The target was a DUF4926 domain-containing protein from Cyanophyceae.

Target sequence: MKVQYPLFSQVALAQDLPEYNLKRGNVATIVEHYPMPEGEEDGYSLEGFDLPNVTIEVPASQIIPISQWQQEEMILAKLRQLSGARLLQLQDYLDFLLQKEESEHQSA

Starting binder: MSEIEIEGYRFIYAIDPDNFSLAMLTLRPEGEDDSEEERRRRRRLRRQVWEYAAEELRRLREAR

Co-folded model of the target and the binder:
């Protein structure tokens, strides 16, 4: 299933584009969407890289939502602060929540 | 890098065959108005060049 981004939403680059001196995490706005056939990545036109009168077109896999990029960076930073014992507790809690989700999903 | 010029627009694209990445840059002509007809023409041309560049990337993926 293809991921689609809304027009005029903000995204971040998922990887560097060294040919244009752009870096992973640089923020842009989607201004156009190019749907592609099944099995191919869609394309998106981006503006807002502080390059006036320029758009940059990339496949969907080379961008991510800003909120997702920010959230992933914050979660990783928090995980790095946990001791091994705390990580085991977190894993147990996630298992508990997932089991609880399954029980609630199965009850009508 | 490859450069294509169509109807006053310059399209520059790069494909990295080691990472299978593609990025295209579109430069608007100086003095271009922003009428609806001009925006449609710009979108049509960008799509055409994008499809050409994306097919080249697809062929590189299949060759590996």
């Amino acid at each position: 299933m293809k991921v689609q981004y809304p027009l005029f939403s903000q995204v971040a680059l998922a990887q560097d584009l060294p040919e244009y001196n752009l870096k992973r995490g640089n923020v842009a706005t989607i201004v156009e969407h190019y749907p592609m056939p099944e099995g191919e990545e869609d394309g998106y036109s981006l503006e807002g890289f502080d390059l006036p009168n320029v758009t940059i077109e990339v496949p969907a896999s080379q961008i991510i939502p800003i909120s997702q990029w920010q959230q992933e960076e914050m979660i990783l930073a928090k995980l790095r602060q946990l001791s091994g014992a705390r990580l085991l507790q977190l894993q147990d809690y996630l298992d508990f929540l997932l089991q609880k989700e399954e029980s609630e999903h199965q009850s009508a | 890098m490859s450069e294509i010029e169509i109807e006053g627009y310059r399209f520059i694209y790069a494909i990295d065959p080691d990472n299978f990445s593609l990025a295209m840059l579109t430069l608007r002509p100086e003095g271009e108005d922003d009428s609806e007809e001009e925006r449609r023409r710009r979108r049509r041309l960008r799509r055409q060049v994008w499809e050409y560049a994306a097919e080249e990337l697809r062929r590189l993926r299949e060759a590996r």

Every structure and every effect on binding here was predicted by computation, and none was measured.

## Mutant 1: A23D, R47P, R61L

We begin with three changes together. The binder's Ala23, in its third strand, lay against target Leu17 and Tyr20. In the binder's helix, Arg47 rested on target Tyr34, and Arg61 grazed target Glu41.

Our model suggested that the trio severely hindered recognition. No reliable complex emerged. Proline may have disrupted the helix, but the changes could not be separated.

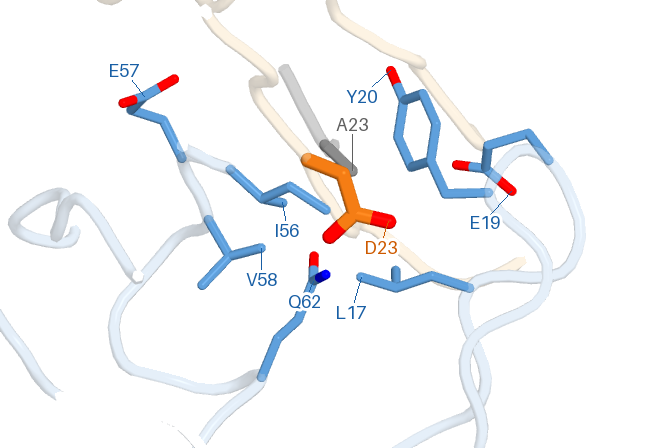
A23D overlaid on the earlier pose near Leu17 and Tyr20, with the old side chain gray, the new orange and target residues blue. Throughout, dashed lines are the polar contacts of just the one model drawn; only those that persist from model to model count as bonds in the text.

## Mutant 2: R61H

This time only the binder's Arg61 changed, with its faint contact to target Glu41.

The prediction was a loss in affinity. Again the pose was uncertain, leaving no contacts to explain it, and the starting design stayed.

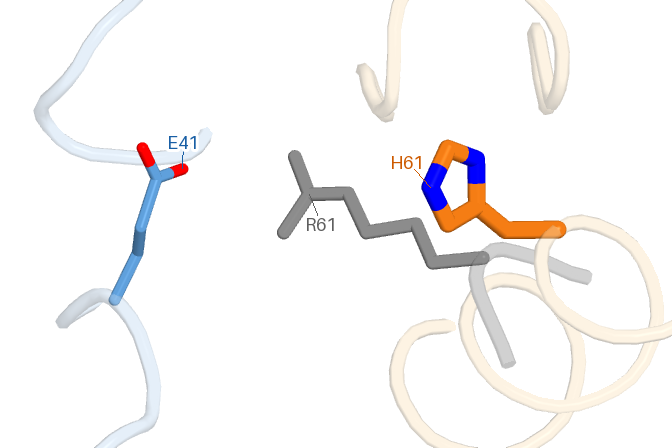
R61H overlaid on the earlier pose, near target Glu41.

## Mutant 3: L25W

In the binder's third strand, Leu25 sat against target Tyr20 and Val54.

The L25W mutant roughly kept its predicted affinity and was not adopted. Tryptophan met the same two residues, so its bulk apparently fitted without adding anything.

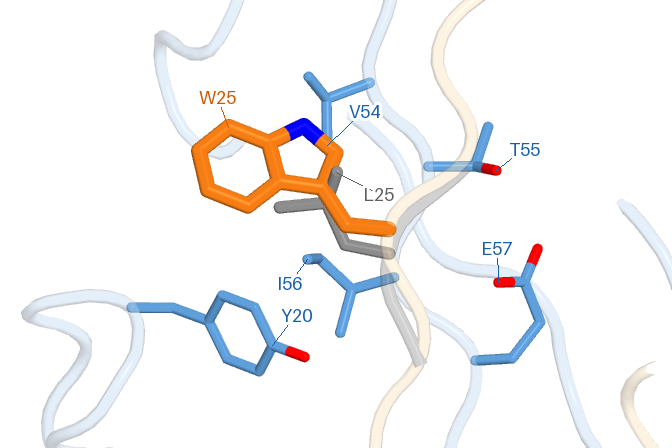
L25W beside target Tyr20 and Val54.

## Mutant 4: L25M

The same leucine, on target Tyr20 and Val54, became methionine.

With L25M, the binder was expected to outbind the starting design, and it became the best design so far. Met25 kept both partners and reached target Ile56, while binder Arg28 gained a backbone hydrogen bond to target Asn53. A flexible, unbranched chain probably suited this hydrophobic patch better than leucine or tryptophan.

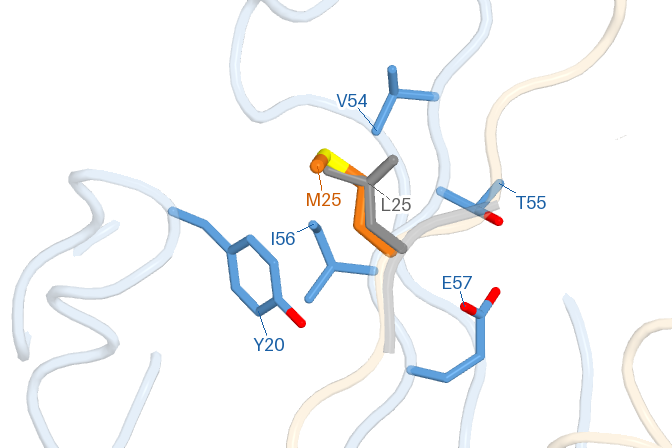
L25M with target Tyr20, Val54 and Ile56.

## Mutant 5: A23N

The binder's Ala23 now touched target Tyr20 and hydrogen-bonded to it through the backbone.

The bottom line on A23N was improved predicted binding, and it was carried forward. Asn23 hydrogen-bonded to target Gln62 instead, and binder Arg46 added contacts with target Ser45 and Thr55, though some contacts elsewhere disappeared. A small, neutral amide plausibly suited the polar groups nearby.

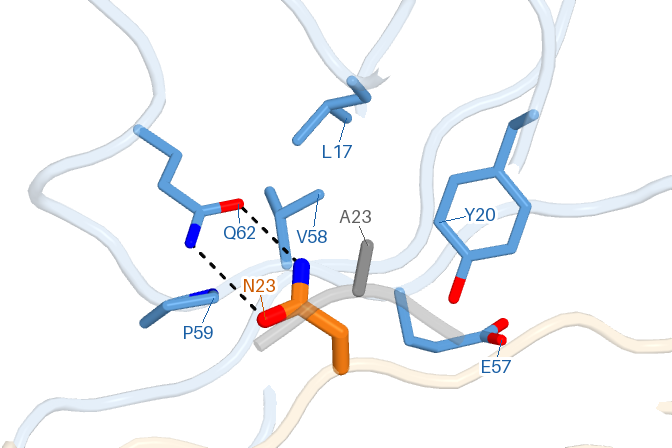
A23N among target Tyr20, Pro59 and Gln62.

## Mutant 6: R58A

From the binder's helix, Arg58 touched target Pro37 and formed a salt bridge with Glu40.

In the modelled complex, R58A bound about as favorably as the best design so far, which was retained. Alanine hardly reached Glu40, but binder Phe20 and Ser21 picked up target Glu41. The bridge seemed dispensable, or was compensated for.

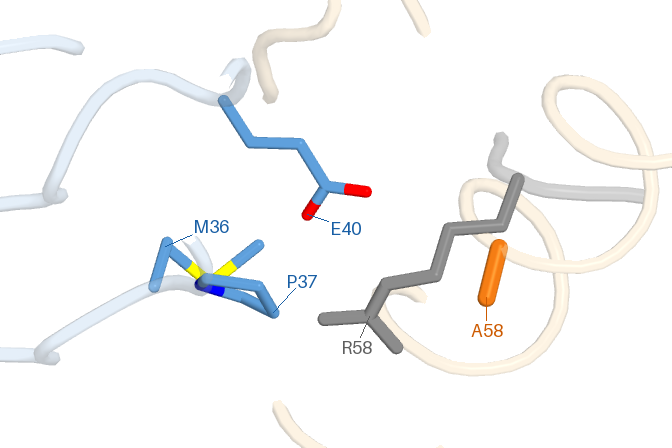
R58A near target Pro37 and Glu40.

## Mutant 7: N23W

Next, the binder's Asn23, hydrogen-bonded to target Gln62, became tryptophan.

Our model suggested that N23W greatly hindered recognition. The ring touched target Leu17, Val58, Pro59 and Gln62, but the hydrogen bond vanished and binder Met25 lost target Ile56. The bulk may have pushed the strand out of its preferred seat.

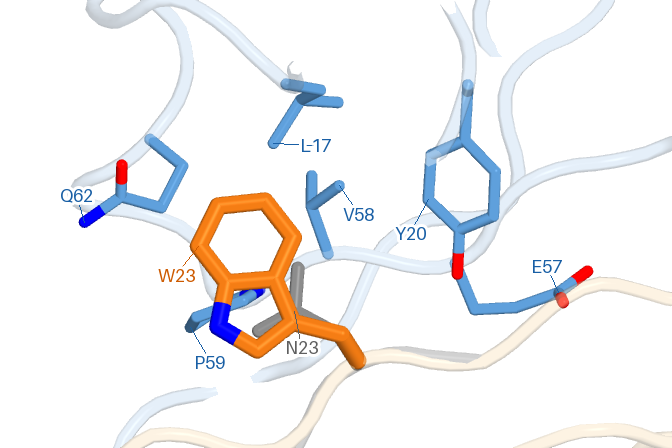
N23W among target Leu17, Val58, Pro59 and Gln62.

## Mutant 8: L22F, N23D, M25R

Three residues of the binder's third strand changed. Leu22 had skimmed target residues 57 to 59, Asn23 had bonded to Gln62, and Met25 had covered Tyr20, Val54 and Ile56.

The computed result was a large loss in affinity. Phe22 made little contact, and Asp23 lost the hydrogen bond. Arg25 formed a salt bridge with target Glu19 and kept Tyr20, but left Val54 and Ile56. Uncovering that patch, or placing an acid near target Glu57, could have been responsible.

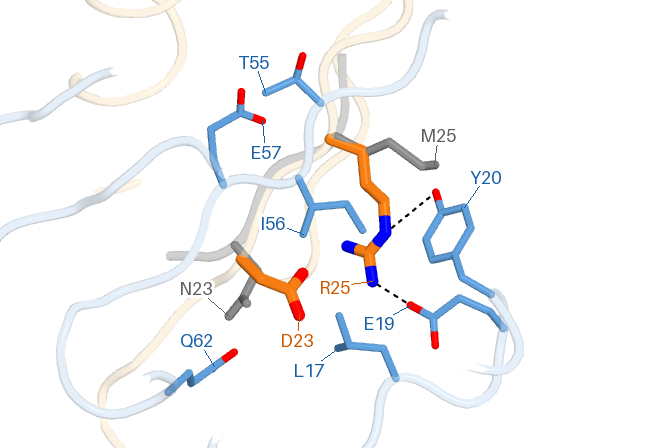
M25R and N23D near target Glu19, Tyr20, Glu57 and Gln62.

## Mutant 9: R46Y

In the binder's helix, Arg46 made a salt bridge with target Glu57, hydrogen-bonded to Tyr34 and Ser45, and touched Thr55.

The R46Y mutant lost predicted affinity. Tyrosine lay against Tyr34 and Thr55 but made none of those polar bonds, and binder Arg47 lost a salt bridge to target Glu32. The ring seemed a poor substitute here.

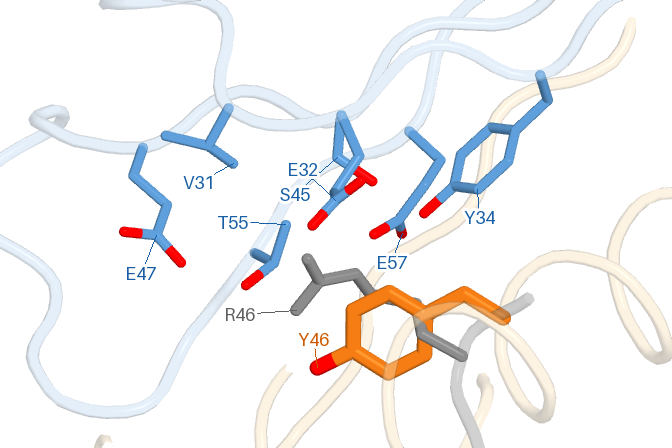
R46Y near target Tyr34, Ser45, Thr55 and Glu57.

## Mutant 10: R46H

The same arginine, linked to target Tyr34, Ser45, Thr55 and Glu57, became histidine.

With R46H, the binder was expected to fall far behind the best design so far. His46 kept a hydrogen bond to Tyr34 and contact with Thr55, but lost Ser45 and Glu57. Both rings thus gave up Glu57, a possible shared cause, though the contacts did not explain why histidine fared worse.

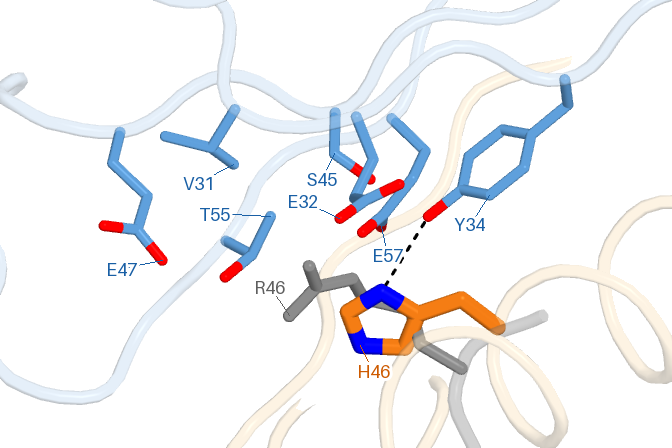
R46H near target Tyr34, Thr55 and Glu57.

## Mutant 11: L27I, R28I, R43H

At the end of the binder's third strand, Leu27 rested on target Val54, and loop residue Arg28 hydrogen-bonded to target Asn53. In the helix, Arg43 only brushed target Glu32.

The bottom line was improved predicted binding, and all three changes were kept. Ile27 made only light contact, while Ile28 preserved the backbone bond to Asn53. His43 hydrogen-bonded to Glu32 and lay against target Tyr34. That closer fit may have helped, but no change was tested alone.

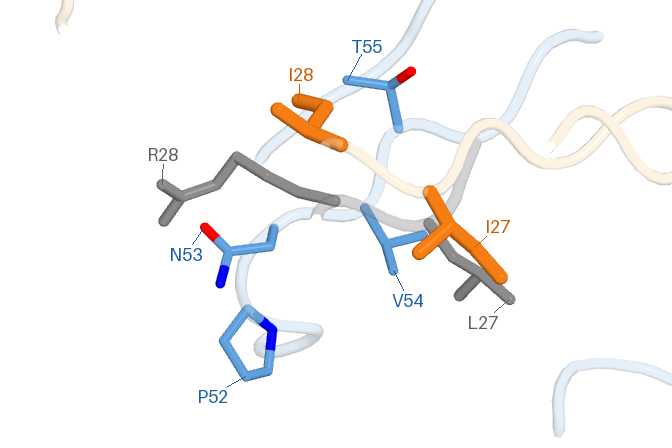
R28I and L27I beside target Asn53 and Val54.

## Mutant 12: R46I

The binder's Arg46 now formed salt bridges with target Glu32 and Glu57 and hydrogen bonds with Tyr34 and Thr55.

In the modelled complex, R46I bound about as favorably as the best design so far, and arginine stayed. Isoleucine lost those bonds but sat against Tyr34 and Glu57. So charge was apparently not essential. Unlike the rings, isoleucine kept touching Glu57, although it also had His43 nearby, which complicated the comparison.

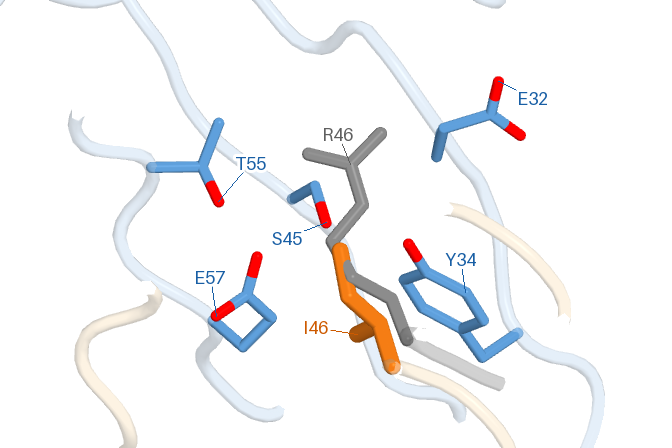
R46I near target Glu32, Tyr34 and Glu57.

## Mutant 13: S21T

In the binder's third strand, Ser21 was just within reach of target Gln62.

Our model suggested that S21T had little effect on recognition, and it was set aside. Thr21 hydrogen-bonded to Gln62 while binder Asn23 switched to target Tyr20, which looked like an even trade.

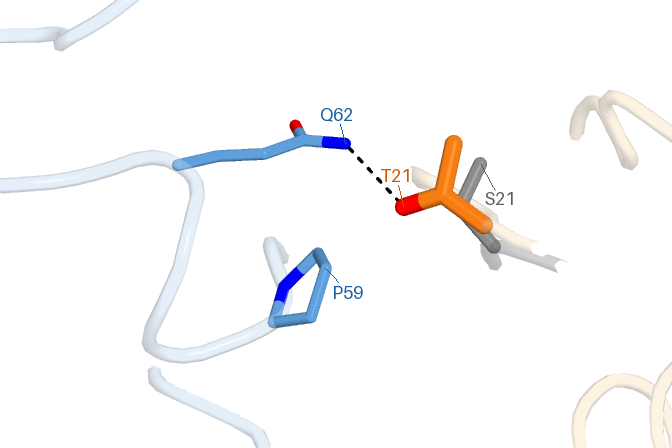
S21T near target Pro59 and Gln62.

## Mutant 14: L22F

The binder's Leu22, which skimmed target Glu57, Val58 and Pro59, now changed alone.

The prediction was essentially unchanged affinity, so leucine remained. Phenylalanine only grazed target Pro59 and Gln62. This suggested that mutant 8 had suffered mainly from its other changes.

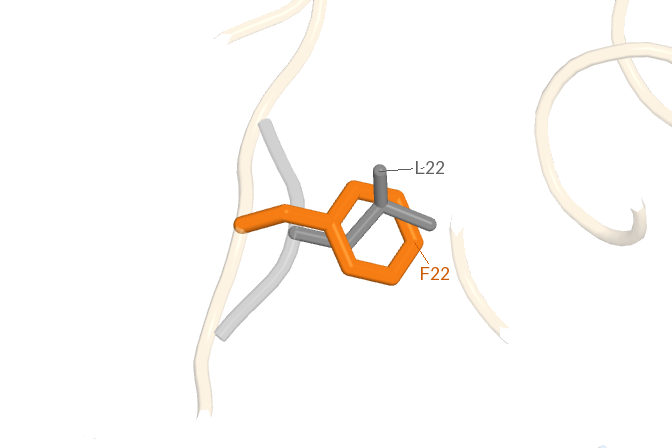
L22F, with no target residue close enough to be drawn.

## Mutant 15: L22Y, I28V, R58N

Here the binder's Leu22 had been skirting target Pro59, loop residue Ile28 holding Asn53, and helix residue Arg58 pairing with Glu40.

This mutant lost predicted affinity. Tyr22 stayed peripheral, Val28 kept the Asn53 contacts, and Asn58 replaced the salt bridge with a hydrogen bond. Binder Trp50 also lost target Tyr34, but the contacts singled out no one change.

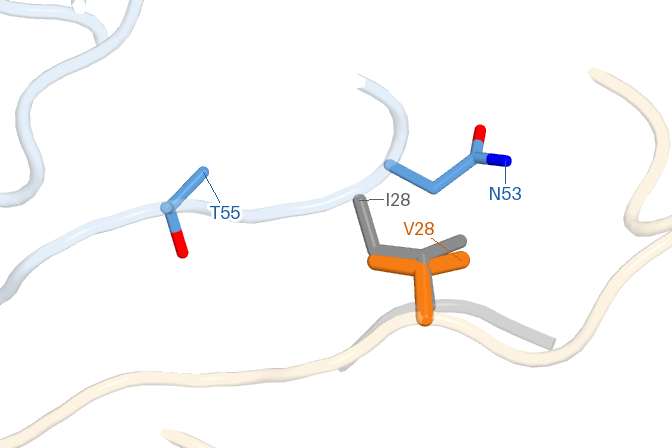
I28V beside target Asn53 and Thr55.

## Mutant 16: V49M

In the binder's helix, Val49 had no lasting contact with the target.

With V49M, the binder was expected to track the best design so far closely, and the change was not kept. Methionine found no steady partner either, which probably explained the result.

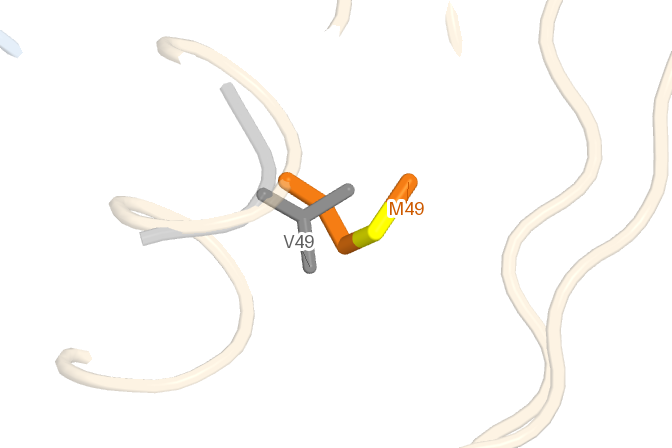
V49M, with no target residue close enough to be drawn.

## What the predictions favored

The best design overall was mutant 11, carrying A23N, L25M, L27I, R28I and R43H. It had a confidently modelled interface and far better predicted binding than the start.

Final binder: MSEIEIEGYRFIYAIDPDNFSLNMMTIIPEGEDDSEEERRRRHRLRRQVWEYAAEELRRLREAR

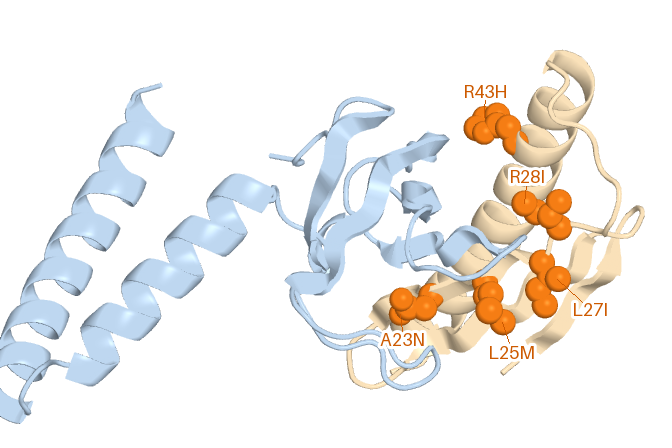
The final complex, with the target pale blue, the binder pale orange and the changed side chains as orange spheres.

The predictions favored a binder strand paired along the target's own, with backbone bonds from Met24, Thr26 and Ile28 to target Glu57, Thr55 and Asn53. They preferred flexible, hydrophobic methionine at binder position 25, covering target Tyr20, Val54 and Ile56. At 23 they preferred small, neutral asparagine, though its bond to target Gln62 could be traded away.

In the binder's helix, Trp50 was never varied but spread its large ring across target Tyr34, Met36, Gly43 and residues 57 to 59. His43 met target Glu32 and Tyr34, and position 46 accepted arginine or isoleucine against Tyr34 and Glu57. Binder positions 21, 22, 49 and 58 tolerated the single changes tried.

The predictions argued against tryptophan at binder position 23, tyrosine or histidine at 46, and histidine at 61. Aspartate at 23, arginine at 25 and proline at 47 were also suspect, though seen only in combinations.